# Designing a minibinder against an SRPBCC family protein

How does a small helical protein grip a surface that is both oily and charged? This site on an SRPBCC family protein from Planococcaceae mixes leucine, valine, methionine and phenylalanine with lysine, arginine and glutamate. Burying nonpolar groups is generally favorable, whereas a charge gives up its surrounding water at a cost that a partner must repay.

The target sequence is: MKWEKEIEIDAPIETVWGLFDEAHPQRIMPKVESNEWIVQNEPLTGSSYKQTYREGTRTESYLVTITEFKDEPDEKVKAIQFVLANLFETTLTFDLQKLSENTTRFRYLGSNVGINLVGKTMLKLGKKQENGGPVVEEFIQRVKREAEKDAREERE

The starting minibinder, 75 residues with three helices and an acidic tail, is: KKKKKKKMLKKFNLNKVKRVIKMFLDFAEKLKKSGLSEDEAIKALEKEAKKHEDVVDKVFYMMFGSGDDDDDDFQ

The two are predicted to dock like this:
């Protein structure tokens, strides 16, 4: 299962990139309670952290690995990989390109691969996951809103 | 803890999801030991998973990370 979405954001690339800070994930991933470094490299490629997700009164934790990291003035990339519910290996890629001093192109790529018979079966049965659907759209719009909010505050 | 009253009554139980996932994992392990091919095992799992479509739907909901559906209700 795969998706790819892109939008233009009326914010500088550094402003958008600031939202992808592992220490403060909640603005773009509001259900994430915390990220705790296990291995932190410089540059970040190969780094890993324990991500804790909250739903109601319950939490789940899983290992996240940064598989690709690029932080250049005109292009930034962060790719992460994790195992969800012991069923899927999920890869997410956040790709930012500078369009101008105040405009950024954000590309959001993802894939899910079943890691066992149950995960493969559930992917086969899932009919609403074409190009990620509304959930992927909600994420990219949240990134846009938060980045444009910060860009407005920076102009004050 | 202050909670949205109406959503608490409708909230899907994460513990049920975990138990049903474990049941499927245990069943899949039995199918592997029985000598079925991967495709044959997947077909057997599909048949069992149709009995628990609510759990299958919830797993896909968790995969995409949308958490705002329950928080948008006015109460």
């Amino acid at each position: 299962m795969k998706w790819e979405k892109e939008i233009e954001i009326d914010a500088p690339i550094e402003t958008v990139w600031g939202l992808f800070d592992e220490a403060h994930p909640q603005r773009i991933m509001p259900k994430v309670e915390s990220n705790e470094w296990i291995v932190q490299n410089e540059p970040l490629t190969g780094s890993s952290y324990k991500q804790t997700y909250r739903e109601g009164t319950r939490t789940e934790s899983y290992l996240v690995t940064i598989t690709e990291f690029k932080d250049e003035p005109d292009e930034k990339v962060k790719a992460i990989q994790f195992v969800l519910a012991n069923l899927f290996e999920t890869t997410l890629t956040f790709d930012l390109q500078k369009l101008s001093e105040n405009t950024t192109r954000f590309r959001y790529l993802g894939s899910n691969v079943g890691i066992n018979l149950v995960g493969k079966t559930m992917l086969k049965l899932g009919k609403k996951q074409e190009n990620g659907g509304p959930v992927v759209e909600e994420f990219i719009q949240r990134v846009k809103r938060e980045a444009e909010k910060d860009a407005r505050e920076e102009r004050e | 803890k202050k909670k949205k009253k109406k959503k608490m009554l409708k909230k899907f139980n994460l513990n049920k999801v975990k138990r049903v996932i474990k049941m499927f994992l245990d069943f899949a392990e039995k199918l592997k030991k029985s000598g079925l091919s991967e495709d044959e095992a997947i077909k057997a799992l599909e048949k069992e998973a149709k009995k628990h479509e609510d759990v299958v739907d919830k797993v896909f909901y968790m995969m995409f990370g949308s958490g705002d559906d329950d928080d948008d209700d006015f109460q």

All structures and outcomes here are computed, and no experiment supports them. Each step alters the binder in the best design so far and is judged against that design.

1. Valine goes in place of Glu38, which lies in the second helix, against the target's Leu117, and forms a salt bridge with its Lys120. The variant is a poorer predicted binder and is dropped. It has no reliable pose, so contacts cannot tell us whether charge, shape or valine's low helix propensity is responsible.

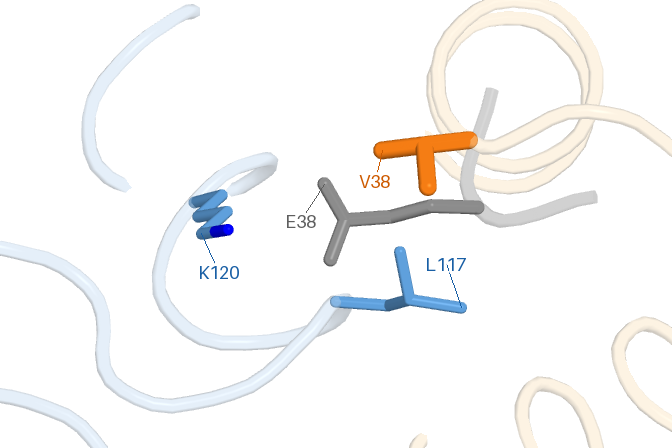
Valine in place of Glu38 near Leu117 and Lys120, with the old side chain gray, the new one orange and target residues blue. In every panel, a dashed line is a polar contact in that particular model; only those that persist from model to model count as bonds in the text.

2. This step puts methionine in place of Leu45, arginine in place of Met63, tyrosine in place of Gly67 and glutamate in place of Asp68. On the target, Leu45 contacts Leu117 and Thr121; Met63 contacts Leu84, Phe88 and Asn112; Gly67 grazes Lys31; and Asp68 pairs with Arg142. A poorer predicted binder results, without a dependable pose, and is discarded. Arginine's charge among nonpolar groups is a plausible cause, though not an isolated one.

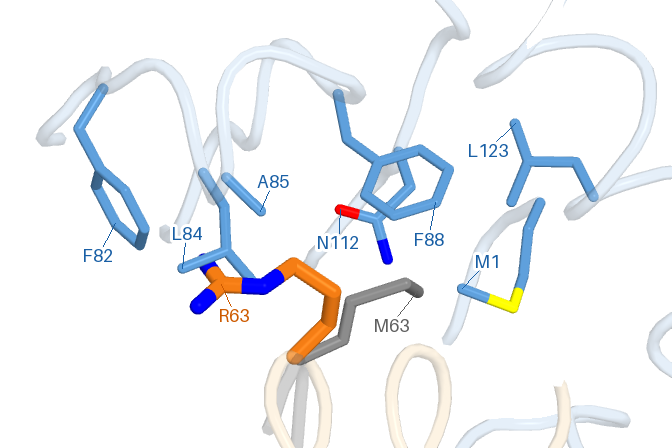
Arginine in place of Met63 near target Leu84, Phe88 and Asn112, with the variant laid onto the earlier pose.

3. Glutamates go in place of Lys3 and Lys32 in the first helix. Lys3 has no lasting target contact, while Lys32 leans on the target's Leu117. Predicted binding is about the same, so neither is kept. Glu32 still meets Leu117, suggesting that this contact uses the side chain's carbon stem regardless of charge.

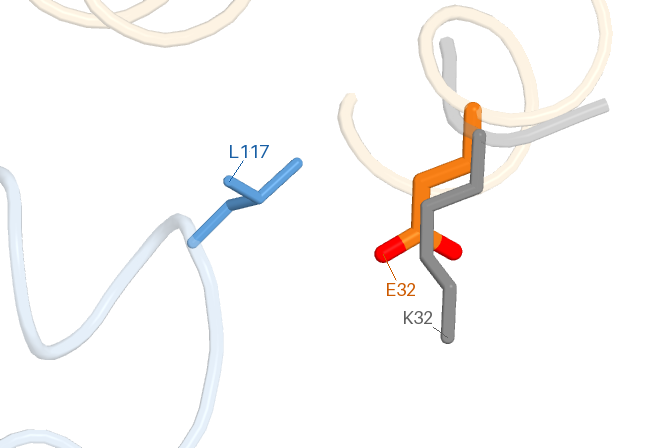
Glutamate in place of Lys32 beside target Leu117.

4. Threonine goes in place of Leu14, and methionines in place of Lys18 and Glu46. Leu14 contacts the target's Arg58, Lys18 pairs with its Glu60, and Glu46 pairs with its Lys124 while touching Thr121 and Leu125. The variant is a comparable predicted binder and is set aside. Its pose is uncertain, so this is weak evidence that the salt bridges are dispensable.

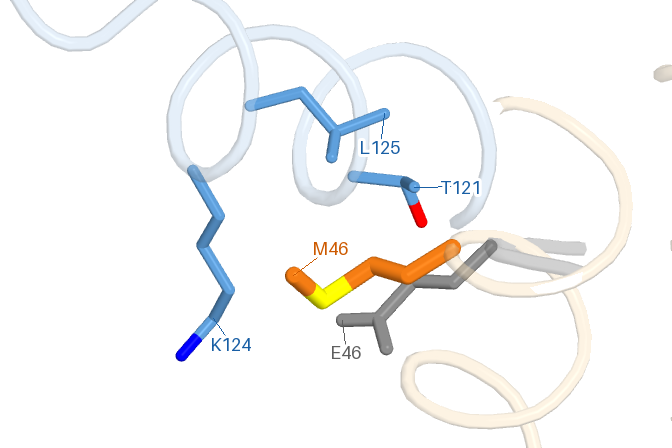
Methionine in place of Glu46 near target Thr121, Lys124 and Leu125.

5. In the third helix, methionine goes in place of Phe60 and glutamine in place of Phe64. Phe60 meets the target's Met122, Leu123, Gly126 and Gln129, and Phe64 its Trp3 and Val135. This is a better predicted binder, and both substitutions are carried forward. Met60 contacts the target's Met122, Leu125 and Gly126, Gln64 keeps Val135, and the binder's Met63 gains a backbone hydrogen bond to target Asn112. Removing ring bulk may let the helix settle, though neither substitution can be credited alone.

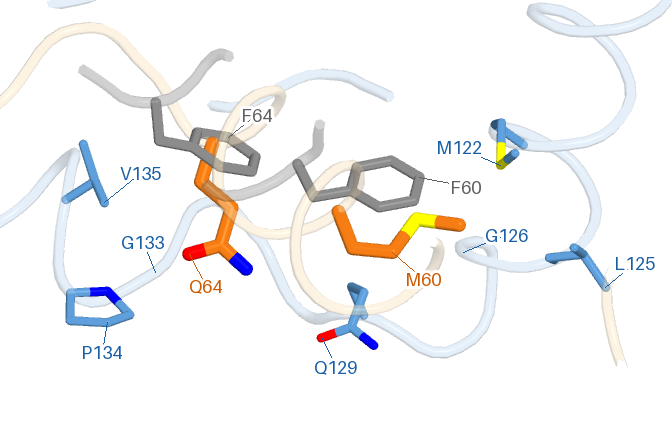
Methionine in place of Phe60 and glutamine in place of Phe64, near target Met122, Leu125 and Val135.

6. Leucine goes in place of Asp68, the tail residue paired with the target's Arg142. The design becomes a better predicted binder, and leucine stays. It nestles against the target's Met29 and Phe139, while its backbone hydrogen-bonds to Arg142. This substitution stands alone, and the likely lesson is that covering nonpolar surface here outweighs the salt bridge.

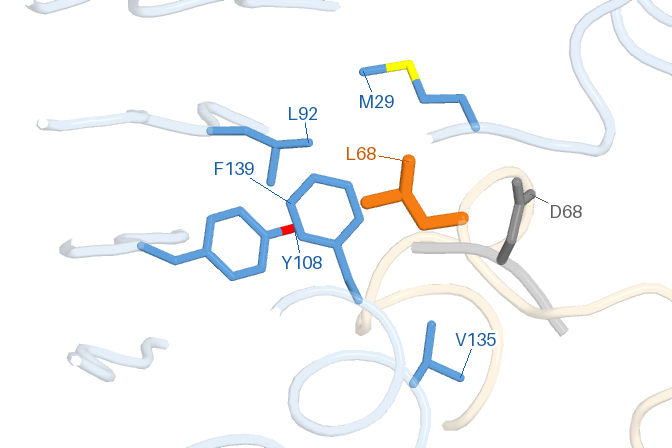
Leucine in place of Asp68 near target Met29 and Phe139, with the old binder laid onto the new pose.

7. Lysine goes in place of Ile21, and arginine in place of Met63. Ile21, in the first helix, rests on the target's Leu87; Met63 now lies among its Met1, Phe88, Asn112 and Leu123. The outcome is a far poorer predicted binder with no trustworthy pose, and it is discarded. Both substitutions bring charge to oily surfaces, probably at a heavy cost in lost hydration.

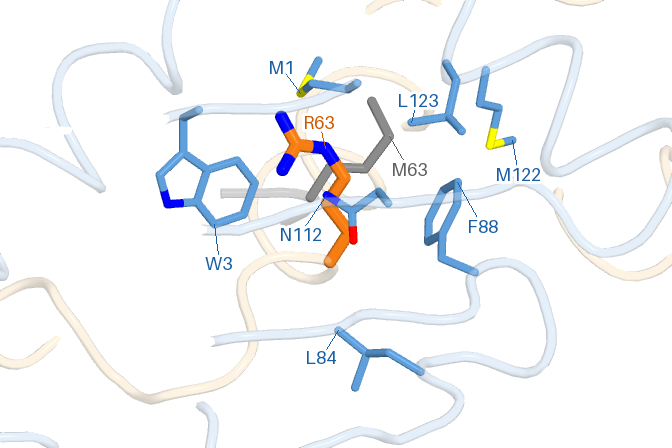
Arginine in place of Met63 among target Met1, Phe88, Asn112 and Leu123.

8. Methionines go in place of Lys6 and Leu25, aspartate in place of Glu46, and tyrosine in place of Asp69. On the target, Lys6 pairs with Glu138, Leu25 touches Val118, Glu46 pairs with Lys124, and Asp69 pairs with Lys31. The variant is a poorer predicted binder and is dropped. Those salt bridges vanish, and the shorter Asp46 only grazes the target. Tyr69 reaches the target's Met29, Leu92 and Phe139, but the binder's Leu68 loses Phe139, so the two may compete for one patch.

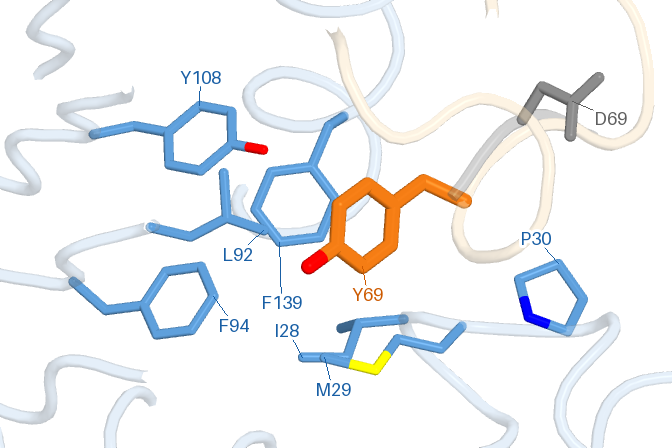
Tyrosine in place of Asp69 near target Met29, Leu92 and Phe139.

9. Arginine goes in place of Ile21, glutamine in place of Leu25, and aspartate in place of Glu46. The old residues contact the target's Leu87, Val118, and Lys124 with Leu125, respectively. This gives a far poorer predicted binder, which has no reliable pose and is not kept. As in step 7, a positive charge at position 21 accompanies a large loss, suggesting that Leu87 needs a nonpolar partner.

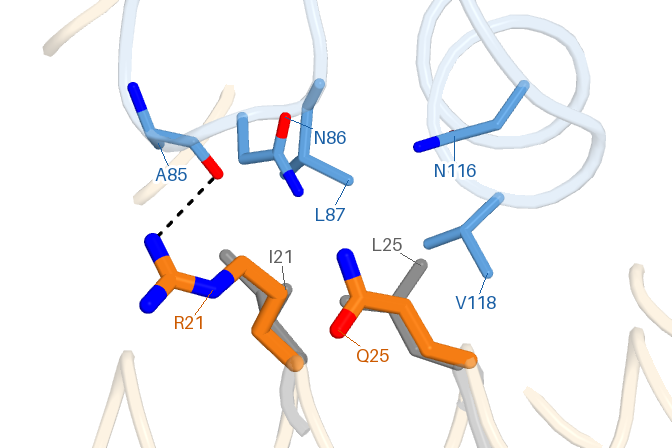
Arginine in place of Ile21 and glutamine in place of Leu25, near target Leu87 and Val118.

10. This step puts aspartate in place of Asn15, leucine in place of Ala49, alanine in place of Met63 and proline in place of Ser66. On the target, Asn15 hydrogen-bonds to Arg58, Ala49 grazes Leu125, Met63 sits by Phe88 and Asn112, and Ser66 brushes Lys31, Tyr53 and Leu84. A better predicted binder emerges, and all four are retained. Asp15 forms a salt bridge with Arg58, Leu49 covers Thr121, Met122 and Leu125, and Pro66 meets Phe82 and Leu92. Ala63 keeps Phe88 and the backbone bond to Asn112. Added packing and charge pairing may both contribute.

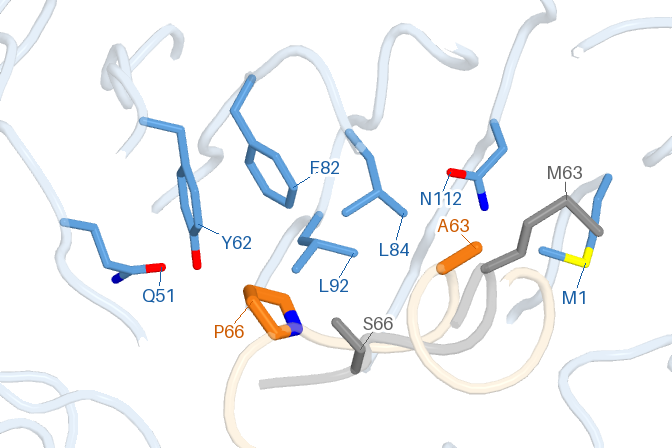
Alanine in place of Met63 and proline in place of Ser66, near target Phe82, Leu92 and Asn112.

11. Phenylalanine returns in place of Met60, which touches the target's Met1, Leu123 and Gly126. The variant is an equivalent predicted binder, so methionine remains. The ring keeps those contacts and adds Met122. Either nonpolar residue seems to fit, hinting that step 5 owed more to position 64.

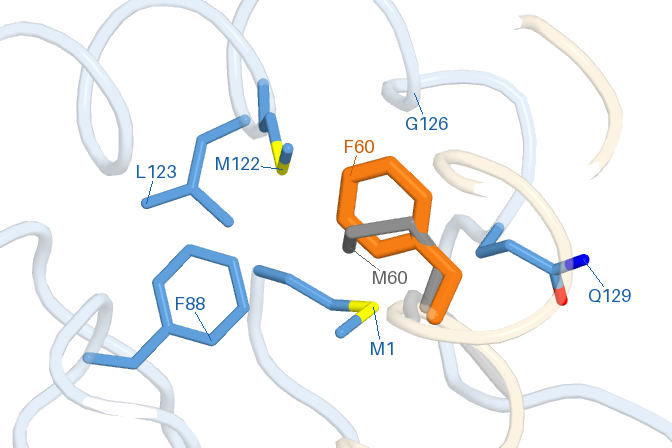
Phenylalanine in place of Met60 near target Met1, Met122 and Leu123.

12. Isoleucine goes in place of Val59, phenylalanine in place of Tyr61, and aspartate in place of Phe74. Val59 contacts the target's Leu87, Phe88 and Met122, Tyr61 its Val135, and Phe74 nothing consistently. Predicted binding hardly moves, and none is adopted. Ile59 and Phe61 keep the same partners, so the extra carbon and missing hydroxyl appear to matter little.

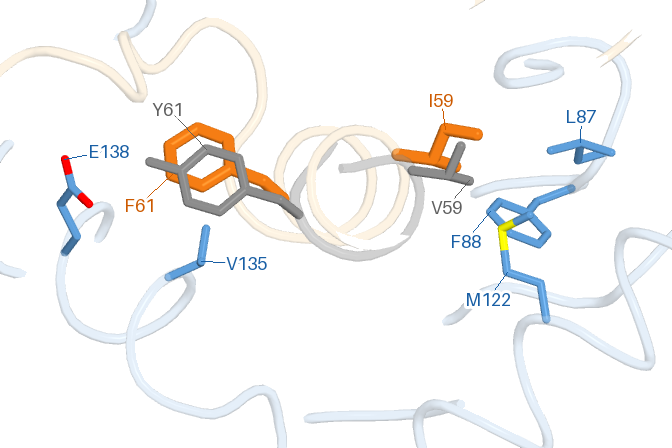
Isoleucine in place of Val59 and phenylalanine in place of Tyr61, near target Phe88 and Val135.

13. Isoleucine goes in place of Glu38, still touching the target's Leu117 and paired with its Lys120. The result is a similar predicted binder, and glutamate stays. Ile38 only brushes Leu117. The salt bridge thus looks optional in this design, and valine's outcome in step 1 remains unexplained.

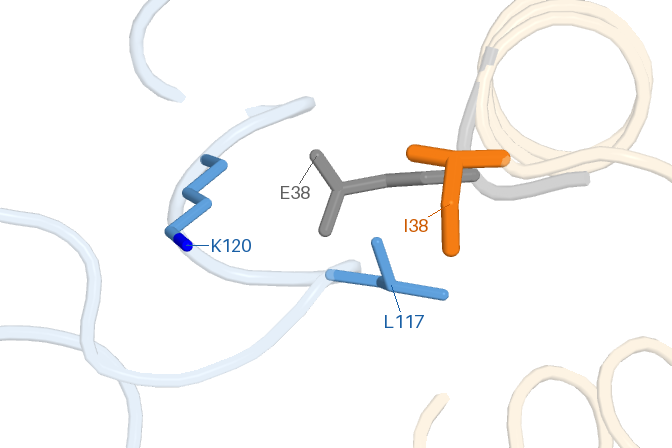
Isoleucine in place of Glu38 near target Leu117 and Lys120.

14. Valine goes in place of Ile42, tryptophan in place of Tyr61, and methionine in place of Gln64. On the target, Ile42 contacts Leu117 and Thr121, Tyr61 contacts Val135, and Gln64 lies by Trp3 and Val135 while hydrogen-bonding to Val136's backbone. This is neither a better nor a poorer predicted binder, and it is set aside. Val42 loses Thr121, Trp61 adds Glu138, and Met64 adds Met1 and Gly132. New packing may offset the lost hydrogen bond.

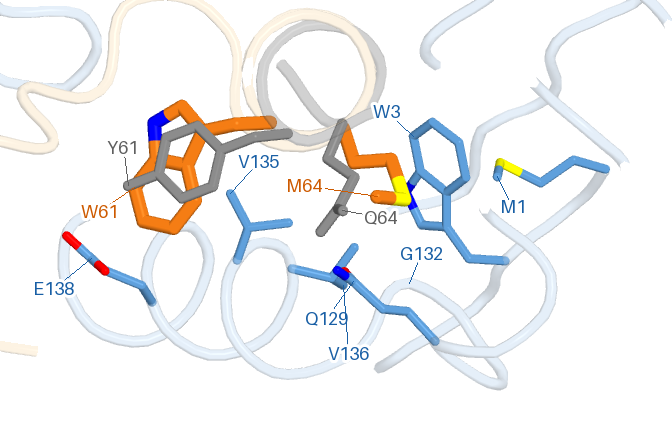
Methionine in place of Gln64 and tryptophan in place of Tyr61, near target Trp3, Val135 and Glu138.

15. Glutamines go in place of Asp15, paired with the target's Arg58, and Leu45, which covers its Leu117, Val118 and Thr121. Predicted binding stays level, and neither is kept. Gln15 hydrogen-bonds to Arg58 and Gln45 retains leucine's partners, so glutamine apparently stands in for both.

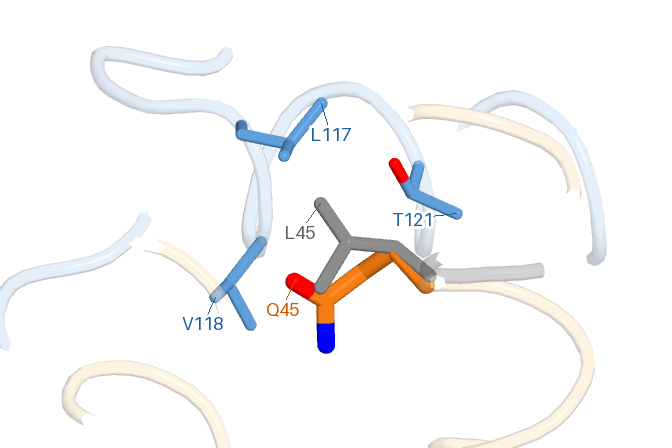
Glutamine in place of Leu45 near target Leu117, Val118 and Thr121.

16. Leucine goes in place of Phe74, a tail residue with no persistent target contact. The variant is much the same as a predicted binder and is not adopted. Leu74 merely grazes the target's Arg142, probably burying too little to matter.

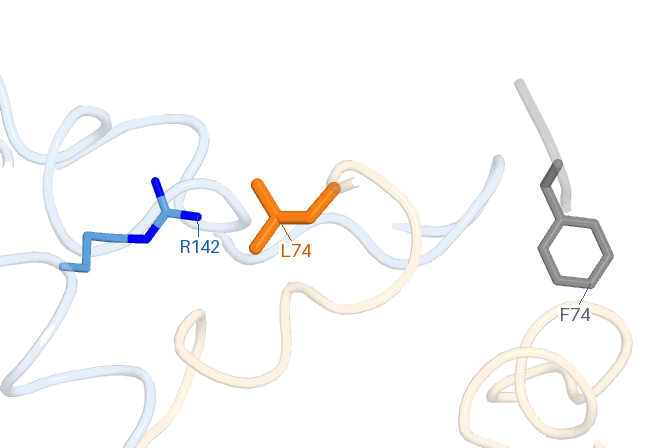
Leucine in place of Phe74 near target Arg142, with the old binder laid onto the new pose.

17. In the third helix, valine goes in place of Asp57, which has no regular target partner, and isoleucine in place of Met62, which rests on the target's Leu84. An equivalent predicted binder results, and both are left behind. Val57 finds no partner and Ile62 keeps Leu84, which likely explains the tie.

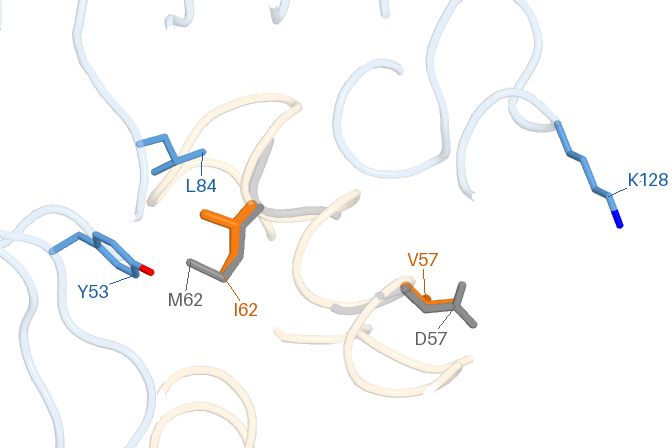
Isoleucine in place of Met62 and valine in place of Asp57, with target Tyr53, Leu84 and Lys128.

18. Proline goes in place of Leu14, now against the target's Tyr53 and Glu55, and glutamine in place of Leu25, against its Val118. Predicted binding is essentially unchanged, so neither stays. Pro14 keeps Glu55, while Gln25 keeps Val118 and hydrogen-bonds to the backbone of target Asn86. This tolerance strengthens the suspicion that Arg21 drove the loss in step 9.

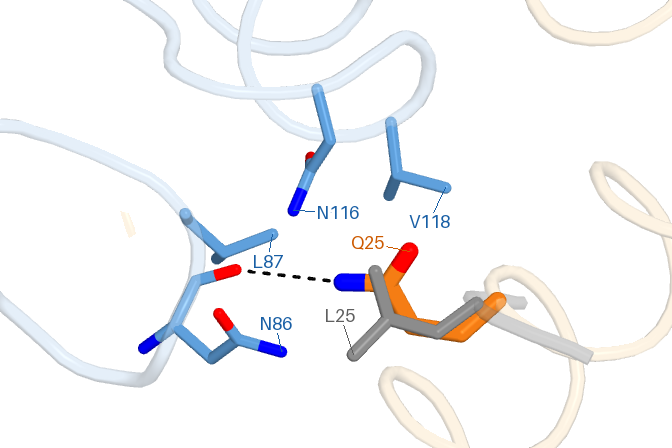
Glutamine in place of Leu25 near target Asn86 and Val118.

19. Alanine goes in place of Glu46, tryptophan in place of Tyr61, and tyrosine in place of Gly65. On the target, Glu46 contacts Lys124 and Leu125, Tyr61 contacts Val135, and Gly65, just past the third helix, skims Leu92 and Tyr108. The variant is a better predicted binder, and all three are kept. Ala46 retains Leu125 and Trp61 retains Val135. Tyr65 lies against Ile28, Met29, Val135, Glu138 and Phe139 and hydrogen-bonds to Ile28's backbone. Filling space that glycine leaves empty is the likeliest explanation, although it is not tested alone.

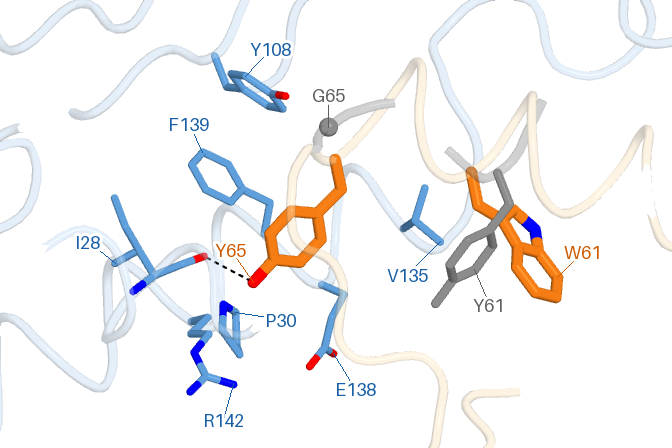
Tyrosine in place of Gly65 and tryptophan in place of Tyr61, near target Ile28, Val135 and Phe139.

The best design overall combines steps 5, 6, 10 and 19. It is a far better predicted binder than the start, with a confidently modelled interface.

Its sequence is: KKKKKKKMLKKFNLDKVKRVIKMFLDFAEKLKKSGLSEDEAIKALAKELKKHEDVVDKVMWMAQYPGLDDDDDFQ

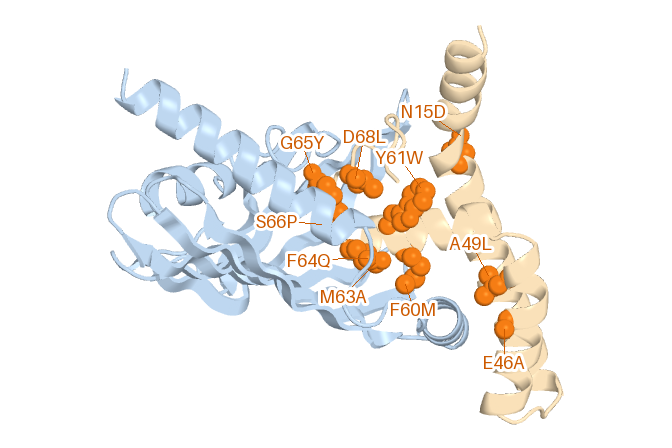
The final complex, target pale blue and binder pale orange, with side chains that differ from the start as orange spheres.

The predictions favor a largely nonpolar interface. The binder's Ile21 and Val59 cover the target's Leu87, its Val59, Met60 and Ala63 surround Phe88, and its Leu45 and Leu49 lie along the target helix from Leu117 to Leu125. Position 60 accepts methionine or phenylalanine, position 61 an aromatic ring, and position 64 a flexible glutamine or methionine. Beyond the third helix, the favored residues are Tyr65, Pro66 and Leu68, which together cover the target's Met29, Phe82, Leu92, Val135 and Phe139.

The binder's Asp15, Lys18 and Glu38 pair with the target's Arg58, Glu60 and Lys120, but these salt bridges seem secondary. The predictions argue against positive charge at binder positions 21 and 63 and, less firmly, against valine at 38, aspartate at 46 and tyrosine at 69, beside Leu68.